# Substitutions in a minibinder against a Kribbella 3'-5' exonuclease

The surface that this binder covered on its target, a 3'-5' exonuclease from Kribbella, combined a small hydrophobic patch, neighbouring acidic and histidine side chains, and a basic region formed by a lysine and an arginine-rich loop.

Target sequence: MYLNVVDVEATCWDGEPPPGERQEIIEIGLTVVDLVARERVAKHRILVRPATSRVSAFCTELTGLTQDEVDGGISFAEACKELAKTYGSGQFPWASWGDYDRKQFITQCDRTGVRYPFNQVHVNAKLVFTEARGLRRRPGMAKALELAGLPLEGRHHSGADDAWNIAAVVLQLVEAGDWPTPVN

Starting binder, 64 residues: VIDDFSEEELDEIYEKYKEDIDISPYINLSESQVERLIDKLAAAGDYDKLLKAVALYYQNFQLQ

Modelled complex:
């Protein structure tokens, strides 16, 4: 039984996007969690080449990604195909910290006509953590690691590293019996 | 920086700036992007933009 933990970065601007440009996913971080063995078993990074937008200086400041890096990525259509064919994104449940990542995929798949690659079972790990801990505020990932007594591994705000760290919080919830049972 | 605000401070900031949220150029940023924006605005001393970004954060990531 696997769970795909996902974190994305997208193009963004200090202000209105230039004419004809819209947000596009440019990095997909994926950590595969084995729910039976209760361990993170894979860490993947997919760079995605934007079709209609460019990586602004503002976007680089917030994401650490450069235009040169994302130019070397695969298309969004190819990335969704890789998620489905290589990582079983349609077969296994998935999770993210909040709803942003799910909404970004829905919006971009609708706009481009690319088939949505994920299973209908999505868990908002932020809400699960918030409820399990009885918290009034919904913590961002860095605060959740602190509250969980878990280290921040790698570089915060990197999609692959963020997905890896989110998965550590998820595993703590699984160990405590607080993670919801997947239902297809 | 965002974690330094009390619940009362967040409520006051939200009430003051809530009319500006829907027209914010940052309305579509992720939580982590808004957190980094807030850190940058605080470091720059751009306090009007900072408080507007905090109100956006509260609405989009704490109330939903």
């Amino acid at each position: 039984m696997y769970l795909n933990v996902v974190d994305v970065e997208a193009t963004c601007w200090d202000g209105e996007p230039p004419p004809g440009e819209r947000q596009e996913i440019i990095e997909i971080g994926l950590t595969v969690v084995d729910l039976v063995a209760r361990e993170r078993v894979a860490k993947h990074r997919i760079l995605v080449r934007p079709a209609t937008s460019r990586v602004s200086a503002f976007c680089t400041e917030l994401t650490g990604l450069t235009q040169d890096e994302v130019d070397g990525g695969i298309s969004f259509a190819e990335a969704c195909k890789e998620l489905a064919k290589t990582y079983g994104s349609g077969q296994f449940p998935w999770a993210s910290w909040g709803d942003y990542d799910r909404k970004q995929f829905i919006t971009q798949c609708d706009r481009t006509g690319v088939r949505y690659p994920f299973n209908q079972v999505h868990v908002n790990a932020k809400l699960v953590f918030t409820e399990a801990r009885g918290l009034r505020r919904r913590p961002g990932m860095a605060k959740a690691l602190e509250l969980a007594g878990l280290p921040l591994e790698g570089r915060h705000h990197s999609g692959a590293d963020d997905a890896w760290n989110i998965a550590a919080v998820v595993l703590q919830l699984v160990e405590a019996g607080d993670w919801p049972t997947p239902v297809n | 920086v965002i974690d330094d605000f009390s619940e009362e401070e967040l409520d006051e900031i939200y009430e003051k700036y809530k009319e500006d949220i829907d027209i914010s150029p940052y309305i579509n940023l992720s939580e982590s992007q808004v957190e980094r924006l807030i850190d940058k605005l605080a470091a720059a001393g751009d306090y009007d933009k900072l408080l507007k970004a905090v109100a956006l954060y509260y609405q989009n990531f704490q109330l939903q």

Structures and binding outcomes alike were in silico predictions, based on a model's assessment of the interface rather than on measurement.

At the start, the binder's central loop and second helix covered target C12, F58 and L62, while both ends of its chain reached the target loop bearing R136, R137 and R138. Each trial was compared with the parent sequence, meaning the best design up to that point. Residues below belong to the binder unless marked as the target's.

## Trial 1: F5L and S32L

The predicted effect of F5L with S32L was negative. In the parent sequence, the backbone of loop residue F5 hydrogen-bonded to target R137, and S32 in helix 2 grazed target H157. The variant could not be placed reliably, so its contacts were unknown. Leucine may have been too bulky beside the histidine, but neither substitution was tested alone.

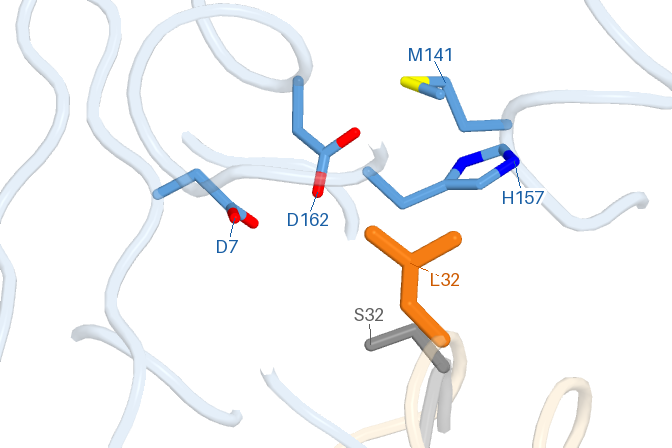
S32L beside target D7, M141, H157 and D162, with the old side chain in gray, the new one in orange and target residues in blue. Throughout, dashed lines are the polar contacts of just the one model drawn; the text counts only contacts that most of the models share.

## Trial 2: Y26N and K40H

Y26N and K40H together had a negative predicted effect. Y26, in the central loop, had hydrogen-bonded to target D14 and rested against target F58, while K40 in helix 2 had lain against target E61. Both replacements made only glancing contact, suggesting that the shorter side chains lacked the necessary reach.

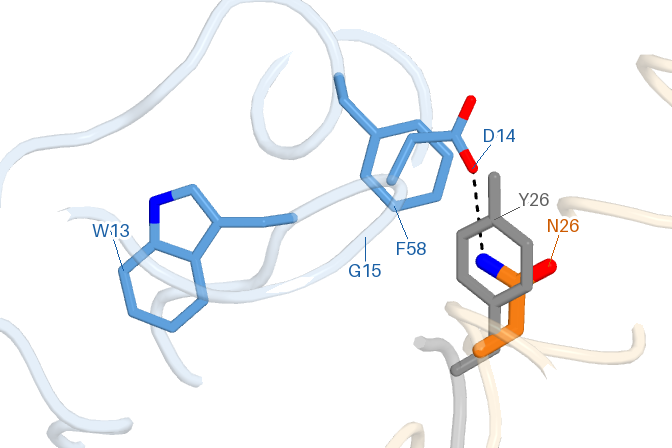
Y26N with target W13, D14, G15 and F58.

## Trial 3: A53T and Q62D

For A53T and Q62D, both in helix 3, the predicted effect was positive, and the variant became the parent sequence. Position 53 made no lasting target contact in either form. Q62 had hydrogen-bonded to the backbone of target R138. D62 formed a backbone-to-backbone bond with that residue and settled against target R137 in a salt bridge.

Elsewhere, L29 gained contact with target F58, and S32 a hydrogen bond to target H157. A carboxylate facing the arginine loop was the most plausible explanation, although a contribution from T53 could not be excluded.

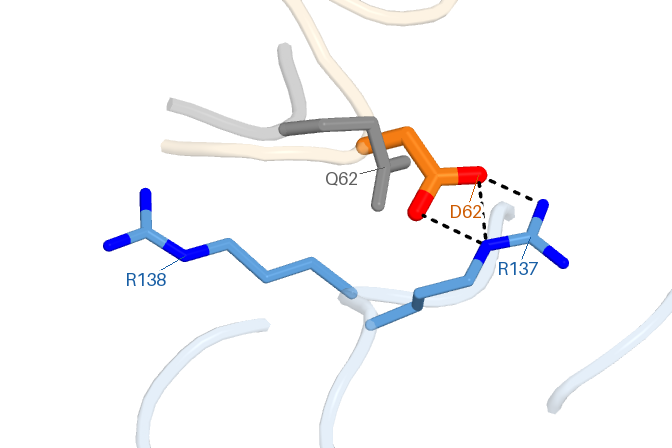
Q62D with target R137 and R138.

## Trial 4: I27V and L63K

The loop substitutions I27V and L63K gave a positive predicted effect and were carried forward. Position 27 had no consistent target contact before or after, and position 63 only brushed target R138 either way. K40 lost its contact with target E61. These contacts did not explain the gain.

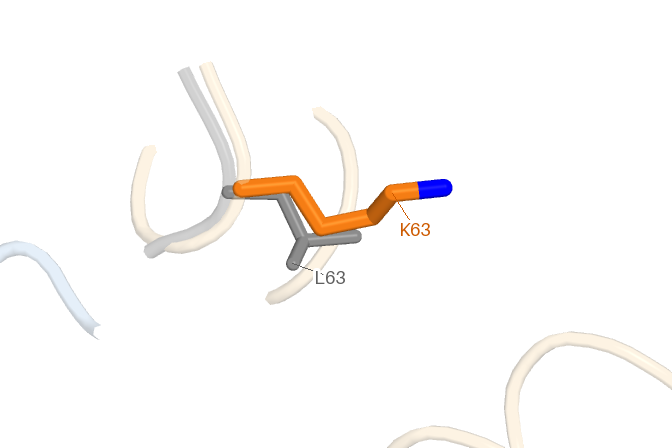
L63K, with no target residue near enough to draw.

## Trial 5: S30V

On its own, S30V had a strongly negative predicted effect. Both serine and valine at this loop position lay against target Y100, but helix 2 changed its contacts. S32 lost its hydrogen bond to target H157, and R36 traded a bond to the backbone of target E61 for a salt bridge with target E9 and a hydrogen bond to target H157. Branched valine may have disturbed the entry into the helix, a place where serine often serves as a cap.

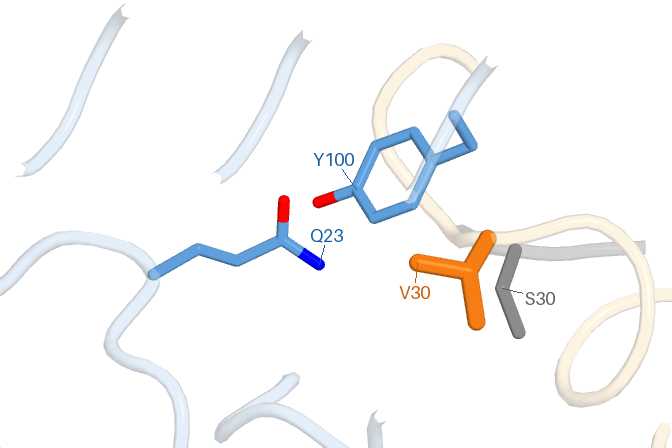
S30V with target Q23 and Y100.

## Trial 6: L10W and R36Q

Combining L10W with R36Q was strongly negative in the prediction. In helix 1, tryptophan leaned on target R137 as leucine had. In helix 2, R36 had hydrogen-bonded to the backbones of target E61 and L62. Glutamine kept the latter bond and added one to target H157. The backbone bond from F5 to target R137 disappeared, as did the backbone-to-backbone bond between D62 and target R138. Either the loss of arginine's reach and charge or the extra bulk beside the target loop could have been responsible.

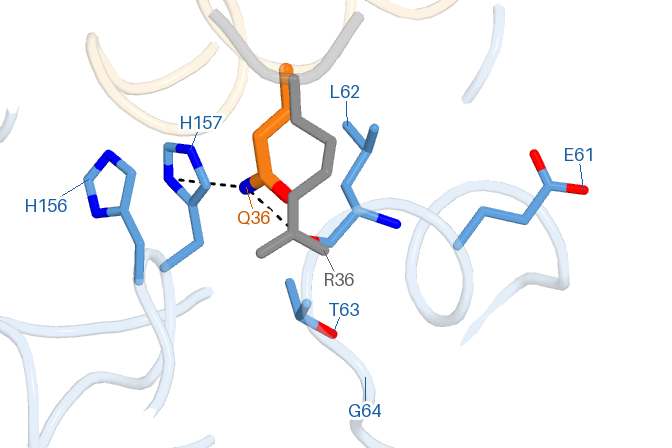
R36Q among target E61, L62, T63, G64, H156 and H157.

## Trial 7: Y57F and K63P

A large negative predicted effect followed Y57F and K63P. Position 57 in helix 3 lost its faint contact with target G140. P63 sat more firmly against target R138 than lysine had, but neighbouring D62 lost its backbone-to-backbone bond to that arginine. S32 and R36 also lost hydrogen bonds, despite new contacts along helix 2. Proline restricts backbone geometry and may have bent the tail unfavorably, though its effect was not isolated.

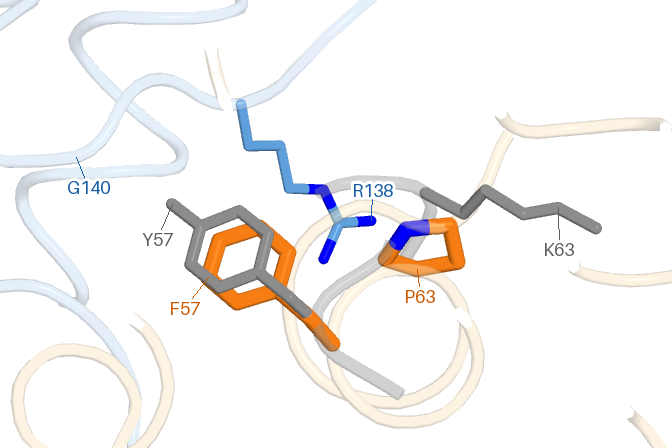
K63P and Y57F with target R138 and G140.

## Trial 8: D22E

D22E produced a positive predicted effect and joined the parent sequence. Neither side chain at this helix 1 position made a stable target contact, so the interface offered no explanation. Glutamate generally suits helices better than aspartate and may have steadied the binder's own fold.

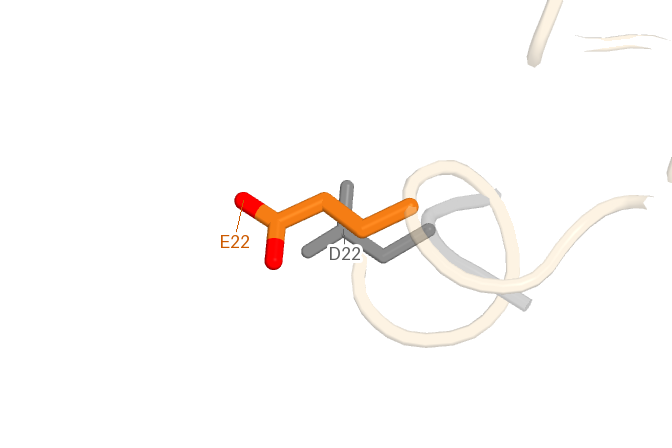
D22E, with no target residue close enough to show.

## Trial 9: N28Y

The predicted effect of N28Y was strongly negative. The backbone of loop residue N28 had hydrogen-bonded to target Q23, whereas tyrosine only skimmed target Q23 and Y100. New contacts from E7 and L10 to the target's arginine loop did not compensate. Asparagine readily adopts turn conformations, so it may have held the loop in a shape that tyrosine could not.

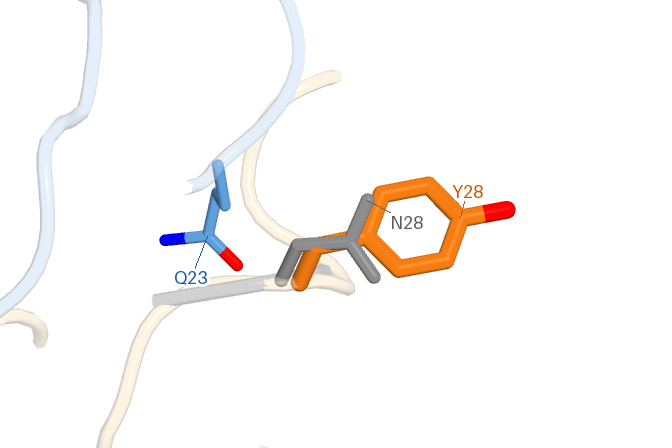
N28Y with target Q23.

## Trial 10: E31K and Q33E

With E31K and Q33E, both in helix 2, the predicted effect was sharply negative. E31 had formed a salt bridge with target K126. Q33 had hydrogen-bonded to the backbone of target A10 and nestled against target C12 and L62. No dependable binding arrangement emerged for the variant. Repulsion was a reasonable suspect at both sites, since the original placement would have put lysine opposite lysine and glutamate near target E9.

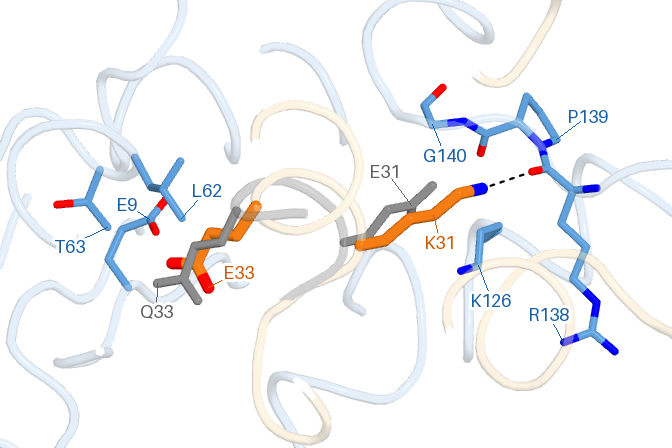
Q33E and E31K with target residues including E9, L62, K126 and R138.

## Trial 11: D3R and L29I

D3R paired with L29I had a strongly negative predicted effect. Loop residue D3 had touched target K143, and L29 in the central loop had covered target C12 and F58. The variant's position on the target was too uncertain to assign contacts. Arginine may have been repelled by the lysine, or isoleucine's different branching may have fitted the hydrophobic patch poorly.

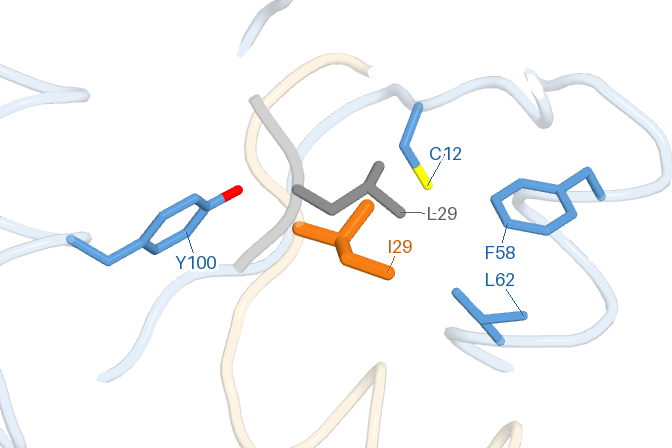
L29I with target C12, F58, L62 and Y100.

## Trial 12: F61Q and Q64D

The prediction for F61Q and Q64D was negative. In helix 3, position 61 exchanged a backbone hydrogen bond to target K126 for bonds with target R138. The terminal residue moved from target R136 and R138 to target G98 and K126, forming a salt bridge with the lysine. E7 gained a salt bridge with target R137, but D62 lost its own, and F5 lost its backbone bond there. The new acid may have drawn the tail away from a better arrangement.

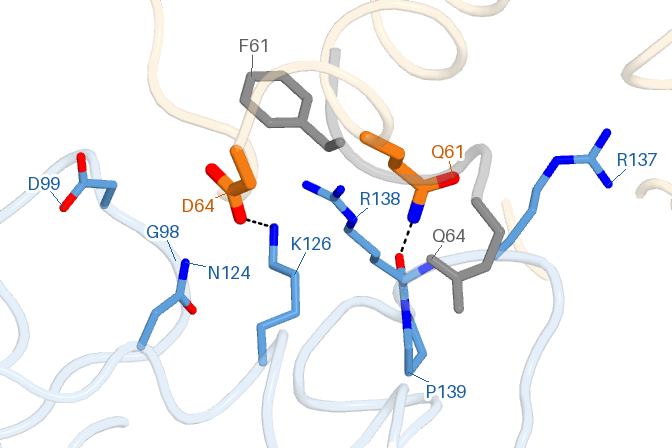
Q64D and F61Q, with the old binder laid onto the new pose, near target residues including G98, K126, R137 and R138.

## Trial 13: D3Q and L37K

Together, D3Q and L37K gave a large negative predicted effect. Position 3 stayed against target K143. In helix 2, L37 had contacted both target F58 and L62, while lysine retained only the phenylalanine. Q33 lost its hold on target A10 and C12, and P25 left target G15, although I2 and E7 gained contacts with the arginine loop. A charge on the hydrophobic patch seemed the likelier cause.

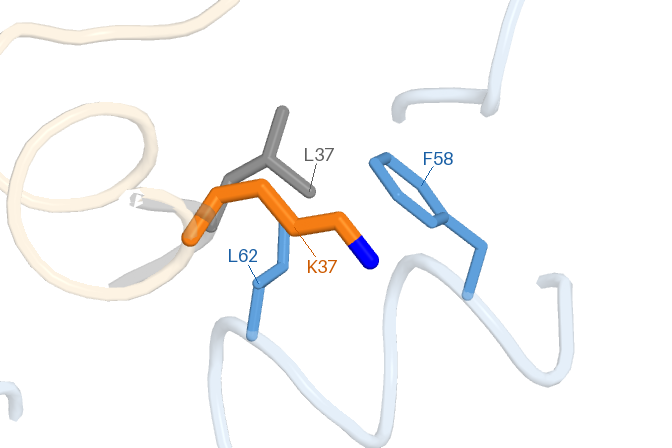
L37K with target F58 and L62.

## Trial 14: L37Y and N60G

L37Y with N60G was strongly negative in its predicted effect. Tyrosine preserved leucine's contacts with target F58 and L62 and added a hydrogen bond to target D14. Position 60 lost a light contact with target R138, and F5 lost its backbone bond to target R137. The contacts at position 37 did not explain the decline. The larger ring may have fitted awkwardly, or glycine may have loosened helix 3.

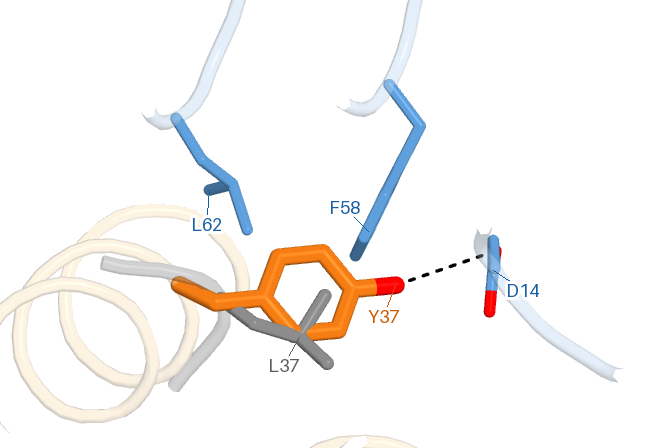
L37Y with target D14, F58 and L62.

## Trial 15: E31S and F61Y

A negative predicted effect came from E31S and F61Y. Serine replaced the salt bridge to target K126 with a hydrogen bond. Y61 lost the backbone bond that F61 had made to the same lysine, and only grazed it and target R138. Despite gains by E7, L10 and R36, Q33 slipped off target C12 and L62. A looser hold around the lysine may have contributed.

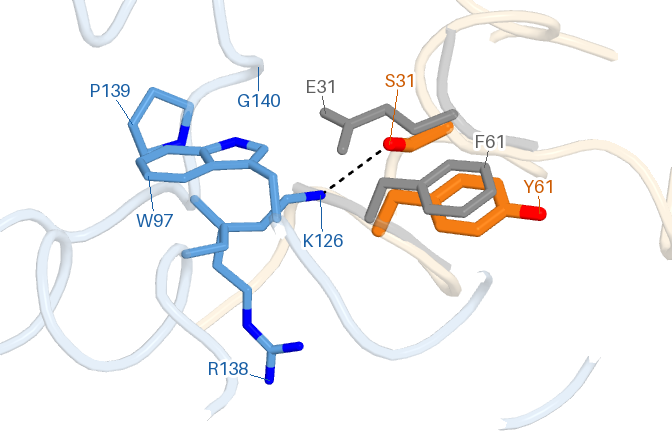
E31S and F61Y with target W97, K126, R138, P139 and G140.

## The final design

The best design came from trial 8 and carried D22E, I27V, A53T, Q62D and L63K. Its predicted binding was far better than the starting binder's, and its interface was modelled with confidence.

Final sequence: VIDDFSEEELDEIYEKYKEDIEISPYVNLSESQVERLIDKLAAAGDYDKLLKTVALYYQNFDKQ

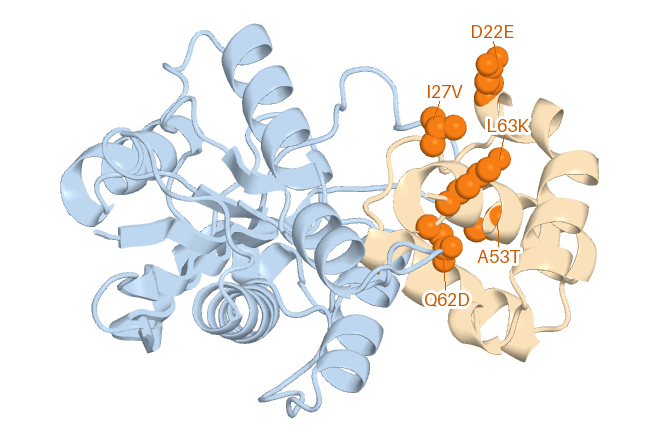
The whole final complex, with the target in pale blue, the binder in pale orange and side chains that differ from the start as orange spheres.

## What this target wants from a binder

Over the hydrophobic patch of target C12, F58 and L62, the predictions favored leucines at positions 29 and 37, bordered by aromatic Y26, neutral polar Q33 and long, basic R36. They also favored small polar residues nearby: N28 and S30 in the loop, and S32 beside target H157.

On the basic side, the predictions favored acids at specific sites, with E31 facing target K126 and D62 facing target R137. Backbone hydrogen bonds from F5 and positions 61 to 63 completed that attachment. Away from the interface, glutamate was preferred to aspartate at position 22.

The clearest substitutions to avoid were N28Y and S30V, each tested alone. Paired trials argued more tentatively against reversing charges opposite target lysines, shortening Y26 or R36, putting charge or extra bulk at position 37, and introducing proline or glycine near the C-terminus. Extra salt bridges and hydrogen bonds appeared in several poorer variants, so the predictions favored adding such bonds while preserving the existing hydrophobic and backbone contacts.